A helix studded with alanines gives an antibody little to hold. The site considered here, on the UPF0231 protein VV2750 from Vibrio vulnificus, pairs such a helix with a leucine-bearing strand and borders them with polar and acidic residues. A binder has to cover the nonpolar middle while accommodating a rim that is comfortable in water.

A script chose mutations in an antibody Fv, and each trial was compared with the parent, the best design up to that point. All structures and outcomes were computed with a predictive model rather than measured. Residues are numbered sequentially along each chain.

Target: MDYEFKKNILDGHYYCHCSMDHEIVGRWVQEEIGKESTKIAQVLALIVAARSNPTEELCLNGTEISLMICGDEVTVQDNALLHSYELEAESEFELYDCESVACCGLEDFEQLIQQWQLFVRR

Starting antibody: VH: EVQLVQSGAEVKKPGSSVKVSCKASGGDFIFNIYSWVRQAPGQGLEWMGGILPYLDTANYAQKFQGRVTITADESTSTAYMELSSLRSEDTAVYYCARQFFASTTDVSWGQGTLVTVSS VL: NFMLTQPHSVSESPGKTVTISCTRSSGSIGSGYYYWYQQRPGSAPTTVIYRNNKRASGVPDRFSGSIDSSSNSASLTISGLKTEDEADYYCQSYGKSITDRVFGGGTKLTVL

Backbone model:
Amino acid sequence: MDYEFKKNILDGHYYCHCSMDHEIVGRWVQEEIGKESTKIAQVLALIVAARSNPTEELCLNGTEISLMICGDEVTVQDNALLHSYELEAESEFELYDCESVACCGLEDFEQLIQQWQLFVRR
Amino acid sequence: EVQLVQSGAEVKKPGSSVKVSCKASGGDFIFNIYSWVRQAPGQGLEWMGGILPYLDTANYAQKFQGRVTITADESTSTAYMELSSLRSEDTAVYYCARQFFASTTDVSWGQGTLVTVSS
Amino acid sequence: NFMLTQPHSVSESPGKTVTISCTRSSGSIGSGYYYWYQQRPGSAPTTVIYRNNKRASGVPDRFSGSIDSSSNSASLTISGLKTEDEADYYCQSYGKSITDRVFGGGTKLTVL
């Protein structure tokens, strides 16, 4: 997972653009976490807890996008999909909306969050 | 299998303070949210506030802001709730509850602590 | 902030099924996770359902939890009612901060 950070000088907003297949991770970072130091601390705490509890499914709910960690796999998912029991298990021909769900490794995710923290503190 | 053991019942005068303890055994003390919930006689459950020891972060219900202080001591695995300026309407059973901070796990409850405020 | 509204009381006969509702006043029901607690007279609450639909350890499978987007509510369903199910039931979700909790007003279940 590759990513790029920008601060738009005109509007003062912080942007996180993740590579193809991980666009929702970038959306989650900029829309659910932003520059809030307390939210960043909670995400980093979740990563530490996941390493201590590798069999537990750990979740942080967002307003629109939620984070889940189980073992060393991180899932970022649109809340509309979180409560759907349809159905991706049944279809090998489904059109996959990578803007609705993405997975990555815990170490890559930790680096993303740490780099975001450094970026927004400037 | 977490056990939460609370301190014993207390009788207090109006205007005084009470500090209730909640000792946790088992699990990771610092990664759990310790919530304080009270129940007046014949009433429902009322959330007062909670703490996450790992972040040393406590938050309070607006009704209790300024009167309640919630703390945690990692060395003894004990959470505390102190309520000041007691009134007769503060007579209630005070419960602690423990939950892993990621909110997808089970919740454990303490046995409750009766606090009676009488003049 | 939002409120969780429960019926004040419900009653049903032994062997029947009861559903206790917990309606969210604002925001989508799907934005949160919902918990159900049972409280018998003189006792501390105990968890029956966590994370919408998962039973706590030792809870019989006749207890189930669900959420419904069309009514914006969570529900506790108890099938095969027994007299020992007579208790107060509370729903709970999360508030704005990680430590914040929102409780429903409670429902008294009577088994006739």

The first trial combined heavy-chain L55D with light-chain S31N/I98S, and the predicted interaction probably suffered. Heavy-chain Leu55 had rested on the target's Ala41, Gln42 and Ala45, and light-chain Ile98 on its Gln42. Neither replacement kept a stable contact, and the antibody shifted, although light-chain Asn31 hydrogen-bonded to target His83 and touched Leu87. Losing nonpolar cover on the helix may have outweighed those gains.

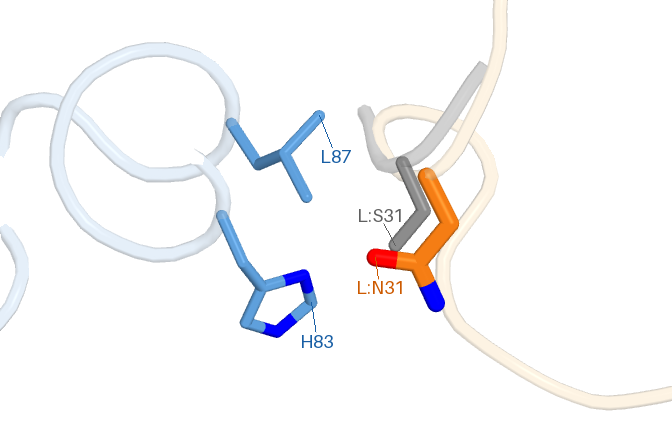
Light-chain S31N near target His83 and Leu87, with the old binder overlaid on the new pose, the old side chain gray, the new one orange and the target blue. Throughout, dashed lines are the polar contacts of just the one model drawn; the text goes by what most predictions agree on, which may be fewer bonds.

From what the model said, heavy-chain F101W with light-chain R51N/I98R greatly diminished binding. In the parent, heavy-chain Phe101 covered target Ala45, Leu46 and Ala49, while light-chain Arg51 formed a salt bridge with target Glu57. The variant could not be placed reliably, and no single mutation could be blamed.

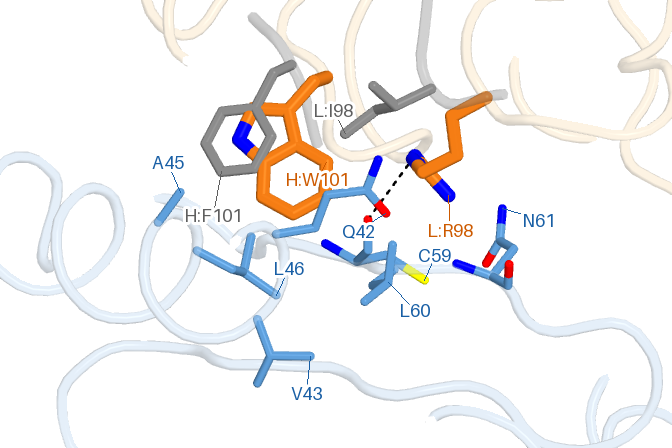
Heavy-chain F101W and light-chain I98R with target Gln42, Ala45, Leu46 and Leu60.

The light-chain G30L variant, set against the parent, was a stronger predicted binder. Glycine had offered only a backbone hydrogen bond to target His83, whereas leucine lay against both Asn79 and His83. Even polar side chains have carbon surfaces to bury, which plausibly explains the gain. G30L was carried forward.

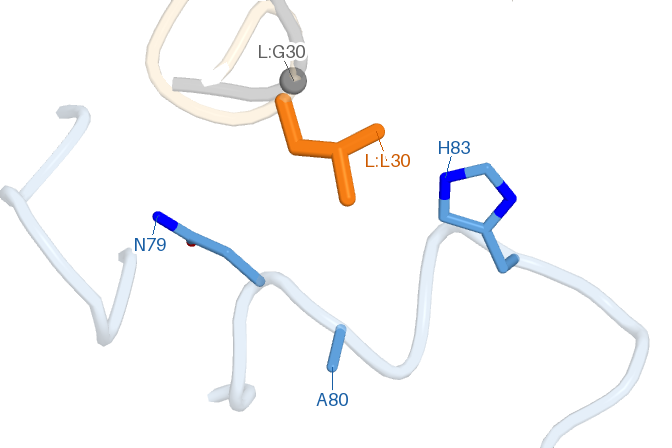
Light-chain G30L beside target Asn79, Ala80 and His83.

According to the prediction, the light-chain R51N variant bound much as the parent did. The salt bridge to target Glu57 gave way to a hydrogen bond with Asn61. The antibody shifted, gaining contacts around target Leu60 and Thr63 while heavy-chain Leu55 left the helix. These changes may have cancelled out, and arginine stayed.

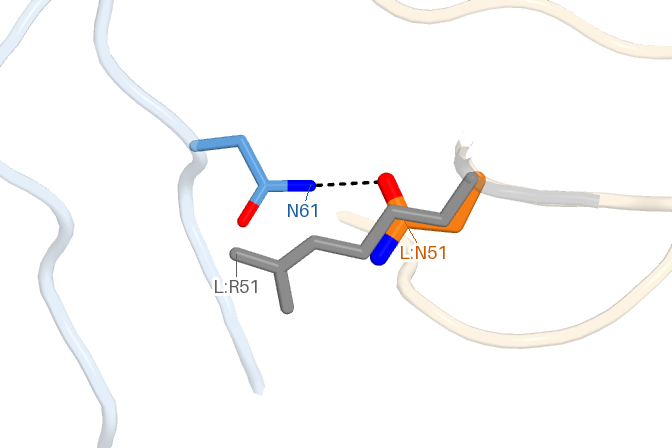
Light-chain R51N and target Asn61, with the old binder overlaid on the new pose.

With heavy-chain F101Y, the complex was expected to form far more readily. The ring lost its contact with target Ala49 but stayed on Ala45 and Leu46, and the tyrosine hydrogen-bonded to the backbone of Gln42. The added hydroxyl probably anchored a ring that already suited this nonpolar surface. This variant became the parent.

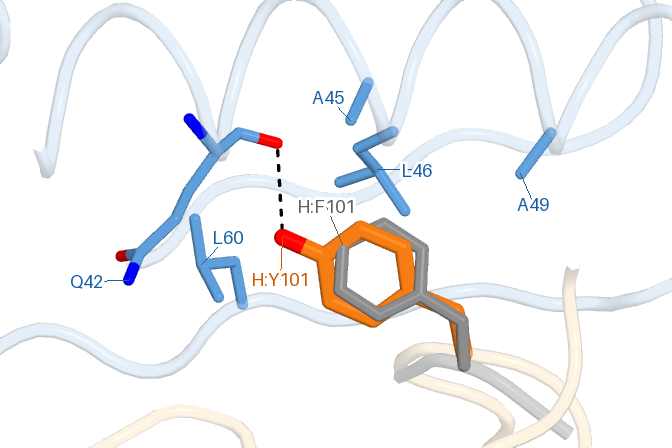
Heavy-chain F101Y among target Gln42, Ala45, Leu46, Ala49 and Leu60.

Light-chain S97D left the modelled interaction essentially unaffected. Neither serine nor aspartate held a lasting contact with the target, so the new charge presumably had little to act on. The parent stood.

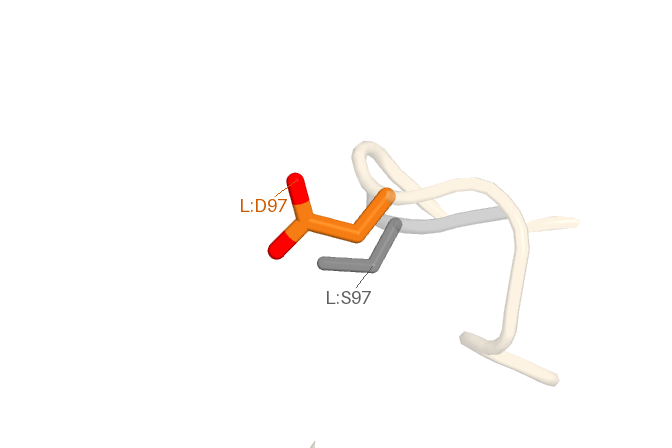
Light-chain S97D, with no target residue near enough to draw.

Light-chain I98V, the model suggested, had no real effect on binding and was not kept. Valine met target Gln42 as isoleucine had, so a smaller branched side chain seemed sufficient.

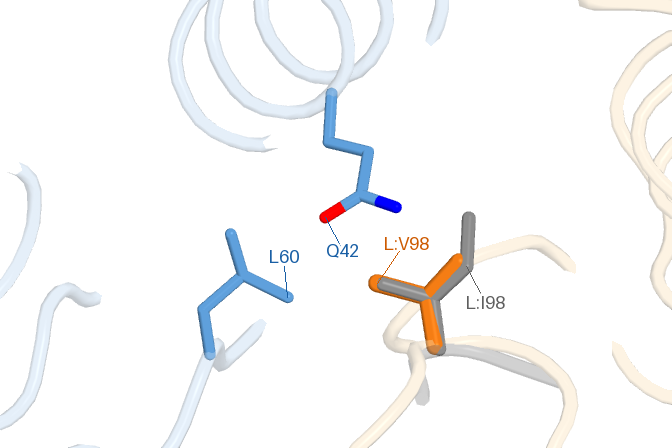
Light-chain I98V near target Gln42 and Leu60.

The heavy-chain D28Y/F100S/S103K variant was a far weaker predicted binder than the parent, with no dependable bound structure. Heavy-chain Asp28 had only grazed the target, but Phe100 had spanned target Ala49, Asn53, Glu56 and Leu58, and heavy-chain Ser103 had hydrogen-bonded to that same glutamate. Removing a ring that bridged helix and strand is a plausible cause, though this trial did not isolate it.

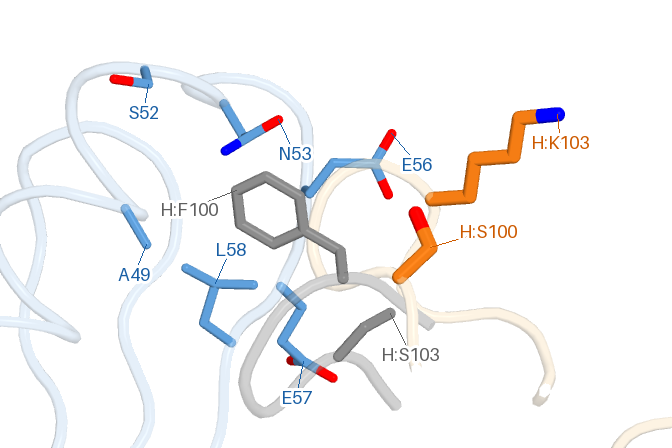
Heavy-chain F100S/S103K with target Ala49, Asn53, Glu56 and Leu58.

The light-chain S31T variant was predicted to bind no differently from the parent and was set aside. Both residues hydrogen-bonded to the backbone of target Thr63, and threonine's extra methyl group apparently added little.

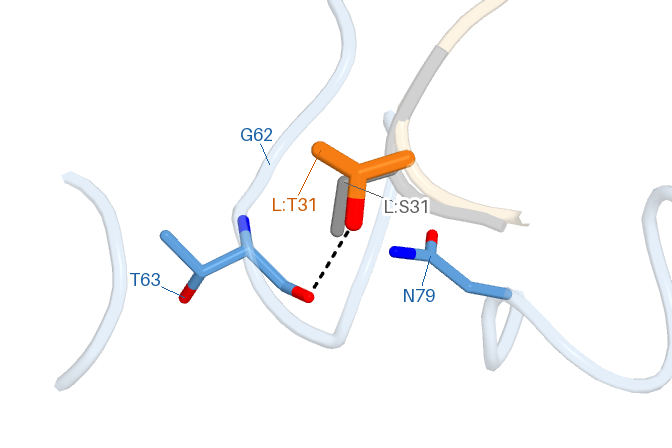
Light-chain S31T beside target Gly62, Thr63 and Asn79.

After heavy-chain L55Q, the complex was expected to form far less readily. Leucine had covered target Gln42 and Ala45, and with glutamine the model found no convincing arrangement. An amide needs hydrogen-bond partners, which an alanine methyl group cannot supply, so polarity may have been the problem.

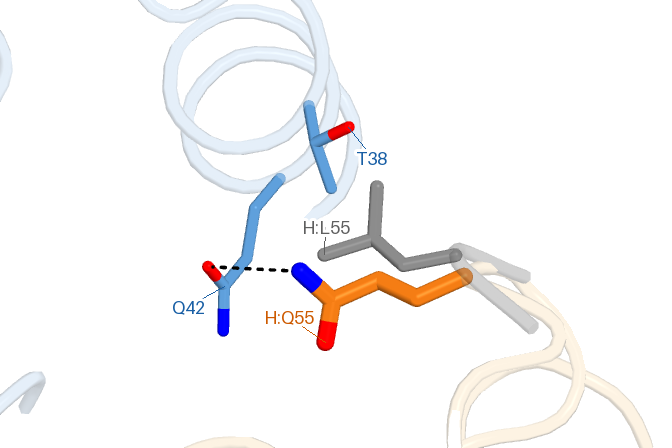
Heavy-chain L55Q near target Thr38 and Gln42, with the old binder overlaid on the new pose.

With heavy-chain F100N, the predicted interaction suffered badly. The ring that had stretched from target Ala49 to Leu58 was gone, and the antibody's placement became uncertain. Because this mutation came alone, it supported the idea that the position needs a broad, largely nonpolar side chain.

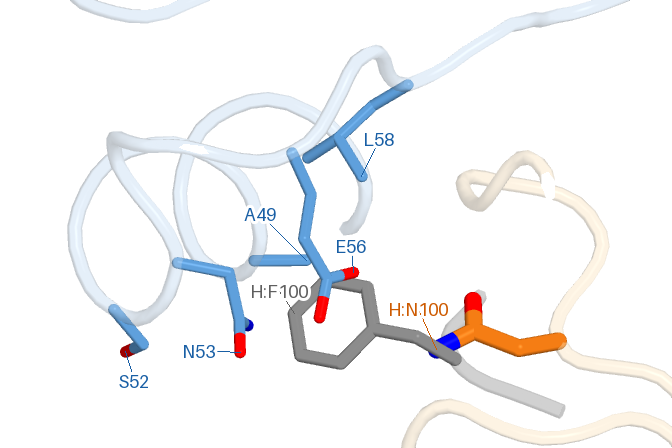
Heavy-chain F100N with target Ala49, Ser52, Asn53, Glu56 and Leu58.

Heavy-chain Y54L made little difference to computed binding. Tyrosine had touched target Ala45 and Val48, while leucine reached only Ala45. A nonpolar contact seemed to serve here without a ring, but with no gain, tyrosine remained.

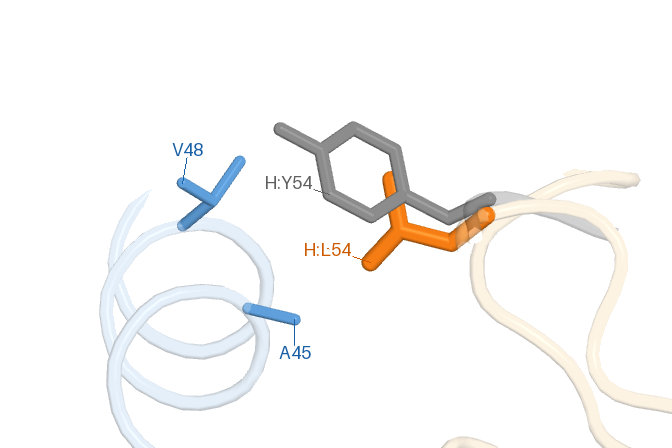
Heavy-chain Y54L next to target Ala45 and Val48.

The heavy-chain F31M variant was a roughly equivalent binder in the model and was not adopted. Methionine kept phenylalanine's contacts with target Val48 and Ala49 and gave up Ser52. Its flexible, greasy chain probably covered the helix well enough.

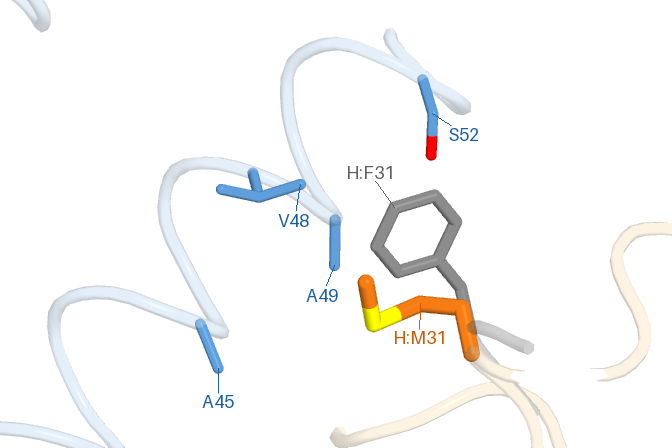
Heavy-chain F31M along target Ala45, Val48, Ala49 and Ser52.

According to the prediction, the heavy-chain L55H variant bound far worse than the parent. Where leucine had sat on target Gln42 and Ala45, histidine yielded no trustworthy complex. Together with glutamine and, less cleanly, aspartate, it suggested that this patch tolerates polar side chains poorly.

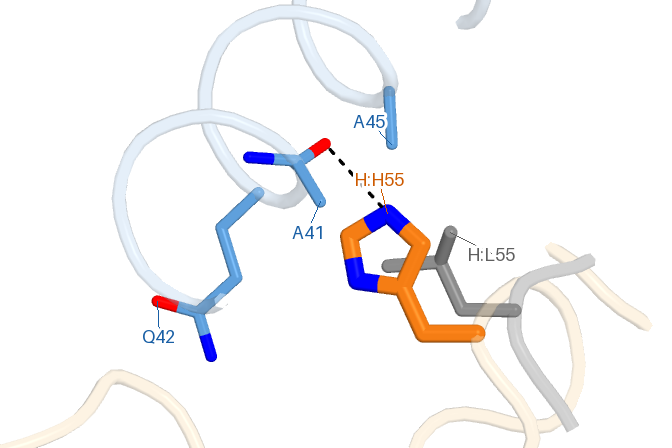
Heavy-chain L55H with target Ala41, Gln42 and Ala45.

With heavy-chain T57L/A102G and light-chain S97D, the complex was expected to form slightly more readily. Heavy-chain Leu57 reached target Gln42, where threonine had made no lasting contact. Heavy-chain Gly102 preserved alanine's backbone-to-backbone hydrogen bond with target Cys59, and light-chain Asp97 remained unengaged. The leucine contact is a tempting explanation, but neither heavy-chain mutation was tested alone. All three were carried forward.

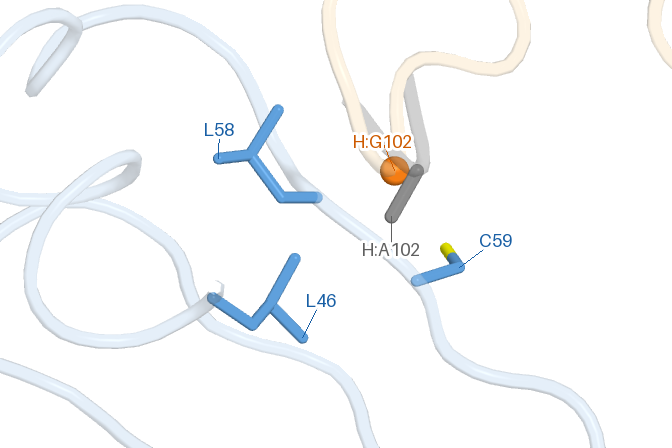
Heavy-chain A102G near target Leu46, Leu58 and Cys59.

Heavy-chain F100Y/Y101N/T105R left the predicted interaction about the same, so the parent was retained. The new tyrosine kept phenylalanine's contacts and added a hydrogen bond to the backbone of target Ala49. The asparagine lost the bond to target Gln42 and only brushed the helix, while the arginine leaned on target Glu56 in place of threonine's hydrogen bond. Gains here and in the light chain may have offset the losses.

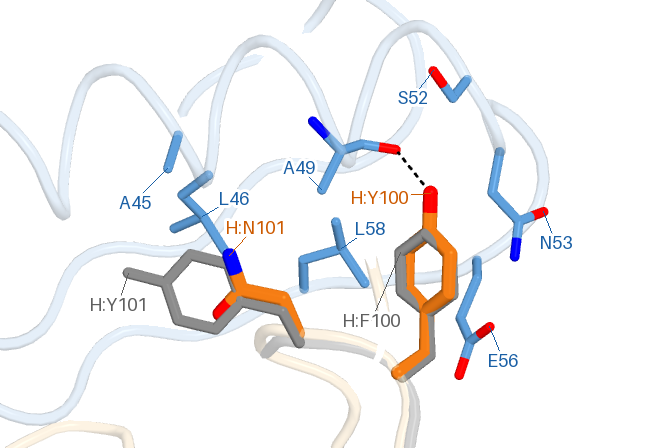
Heavy-chain F100Y/Y101N with target Ala45, Leu46, Ala49, Asn53 and Leu58.

The best design overall carried heavy-chain T57L/F101Y/A102G and light-chain G30L/S97D. It was predicted to bind far better than the start, with a confidently modelled interface.

Final antibody: VH: EVQLVQSGAEVKKPGSSVKVSCKASGGDFIFNIYSWVRQAPGQGLEWMGGILPYLDLANYAQKFQGRVTITADESTSTAYMELSSLRSEDTAVYYCARQFYGSTTDVSWGQGTLVTVSS VL: NFMLTQPHSVSESPGKTVTISCTRSSGSILSGYYYWYQQRPGSAPTTVIYRNNKRASGVPDRFSGSIDSSSNSASLTISGLKTEDEADYYCQSYGKDITDRVFGGGTKLTVL

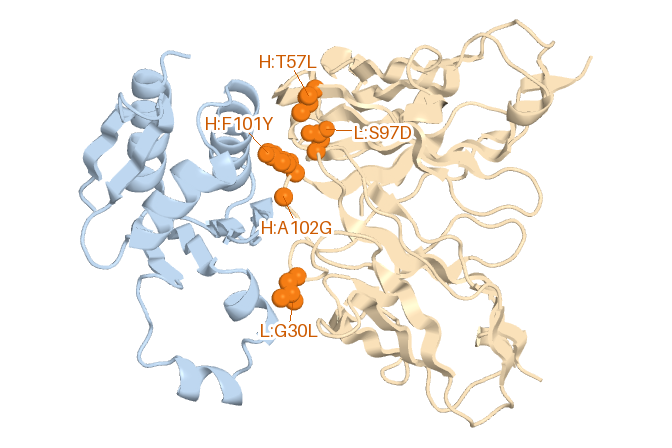
The final complex, with the target pale blue, the antibody pale orange and side chains that differ from the start as orange spheres.

For this target, the predictions favored a nonpolar heavy-chain core. Leu55 covered the target's Gln42 and Ala45, an aromatic ring at heavy-chain position 100 bridged target Ala49 and Leu58, and heavy-chain Tyr101 combined packing on the helix with a hydrogen bond to its backbone. Around that core, they favored light-chain Leu30 against target His83, while either alanine or glycine at heavy-chain position 102 paired with the backbone of target Cys59.

Other nonpolar residues were tolerated at heavy-chain positions 31 and 54 and light-chain position 98, and the salt bridge from light-chain Arg51 appeared replaceable. What the predictions most clearly disfavored was a polar side chain at heavy-chain position 55 or a small polar one at heavy-chain position 100.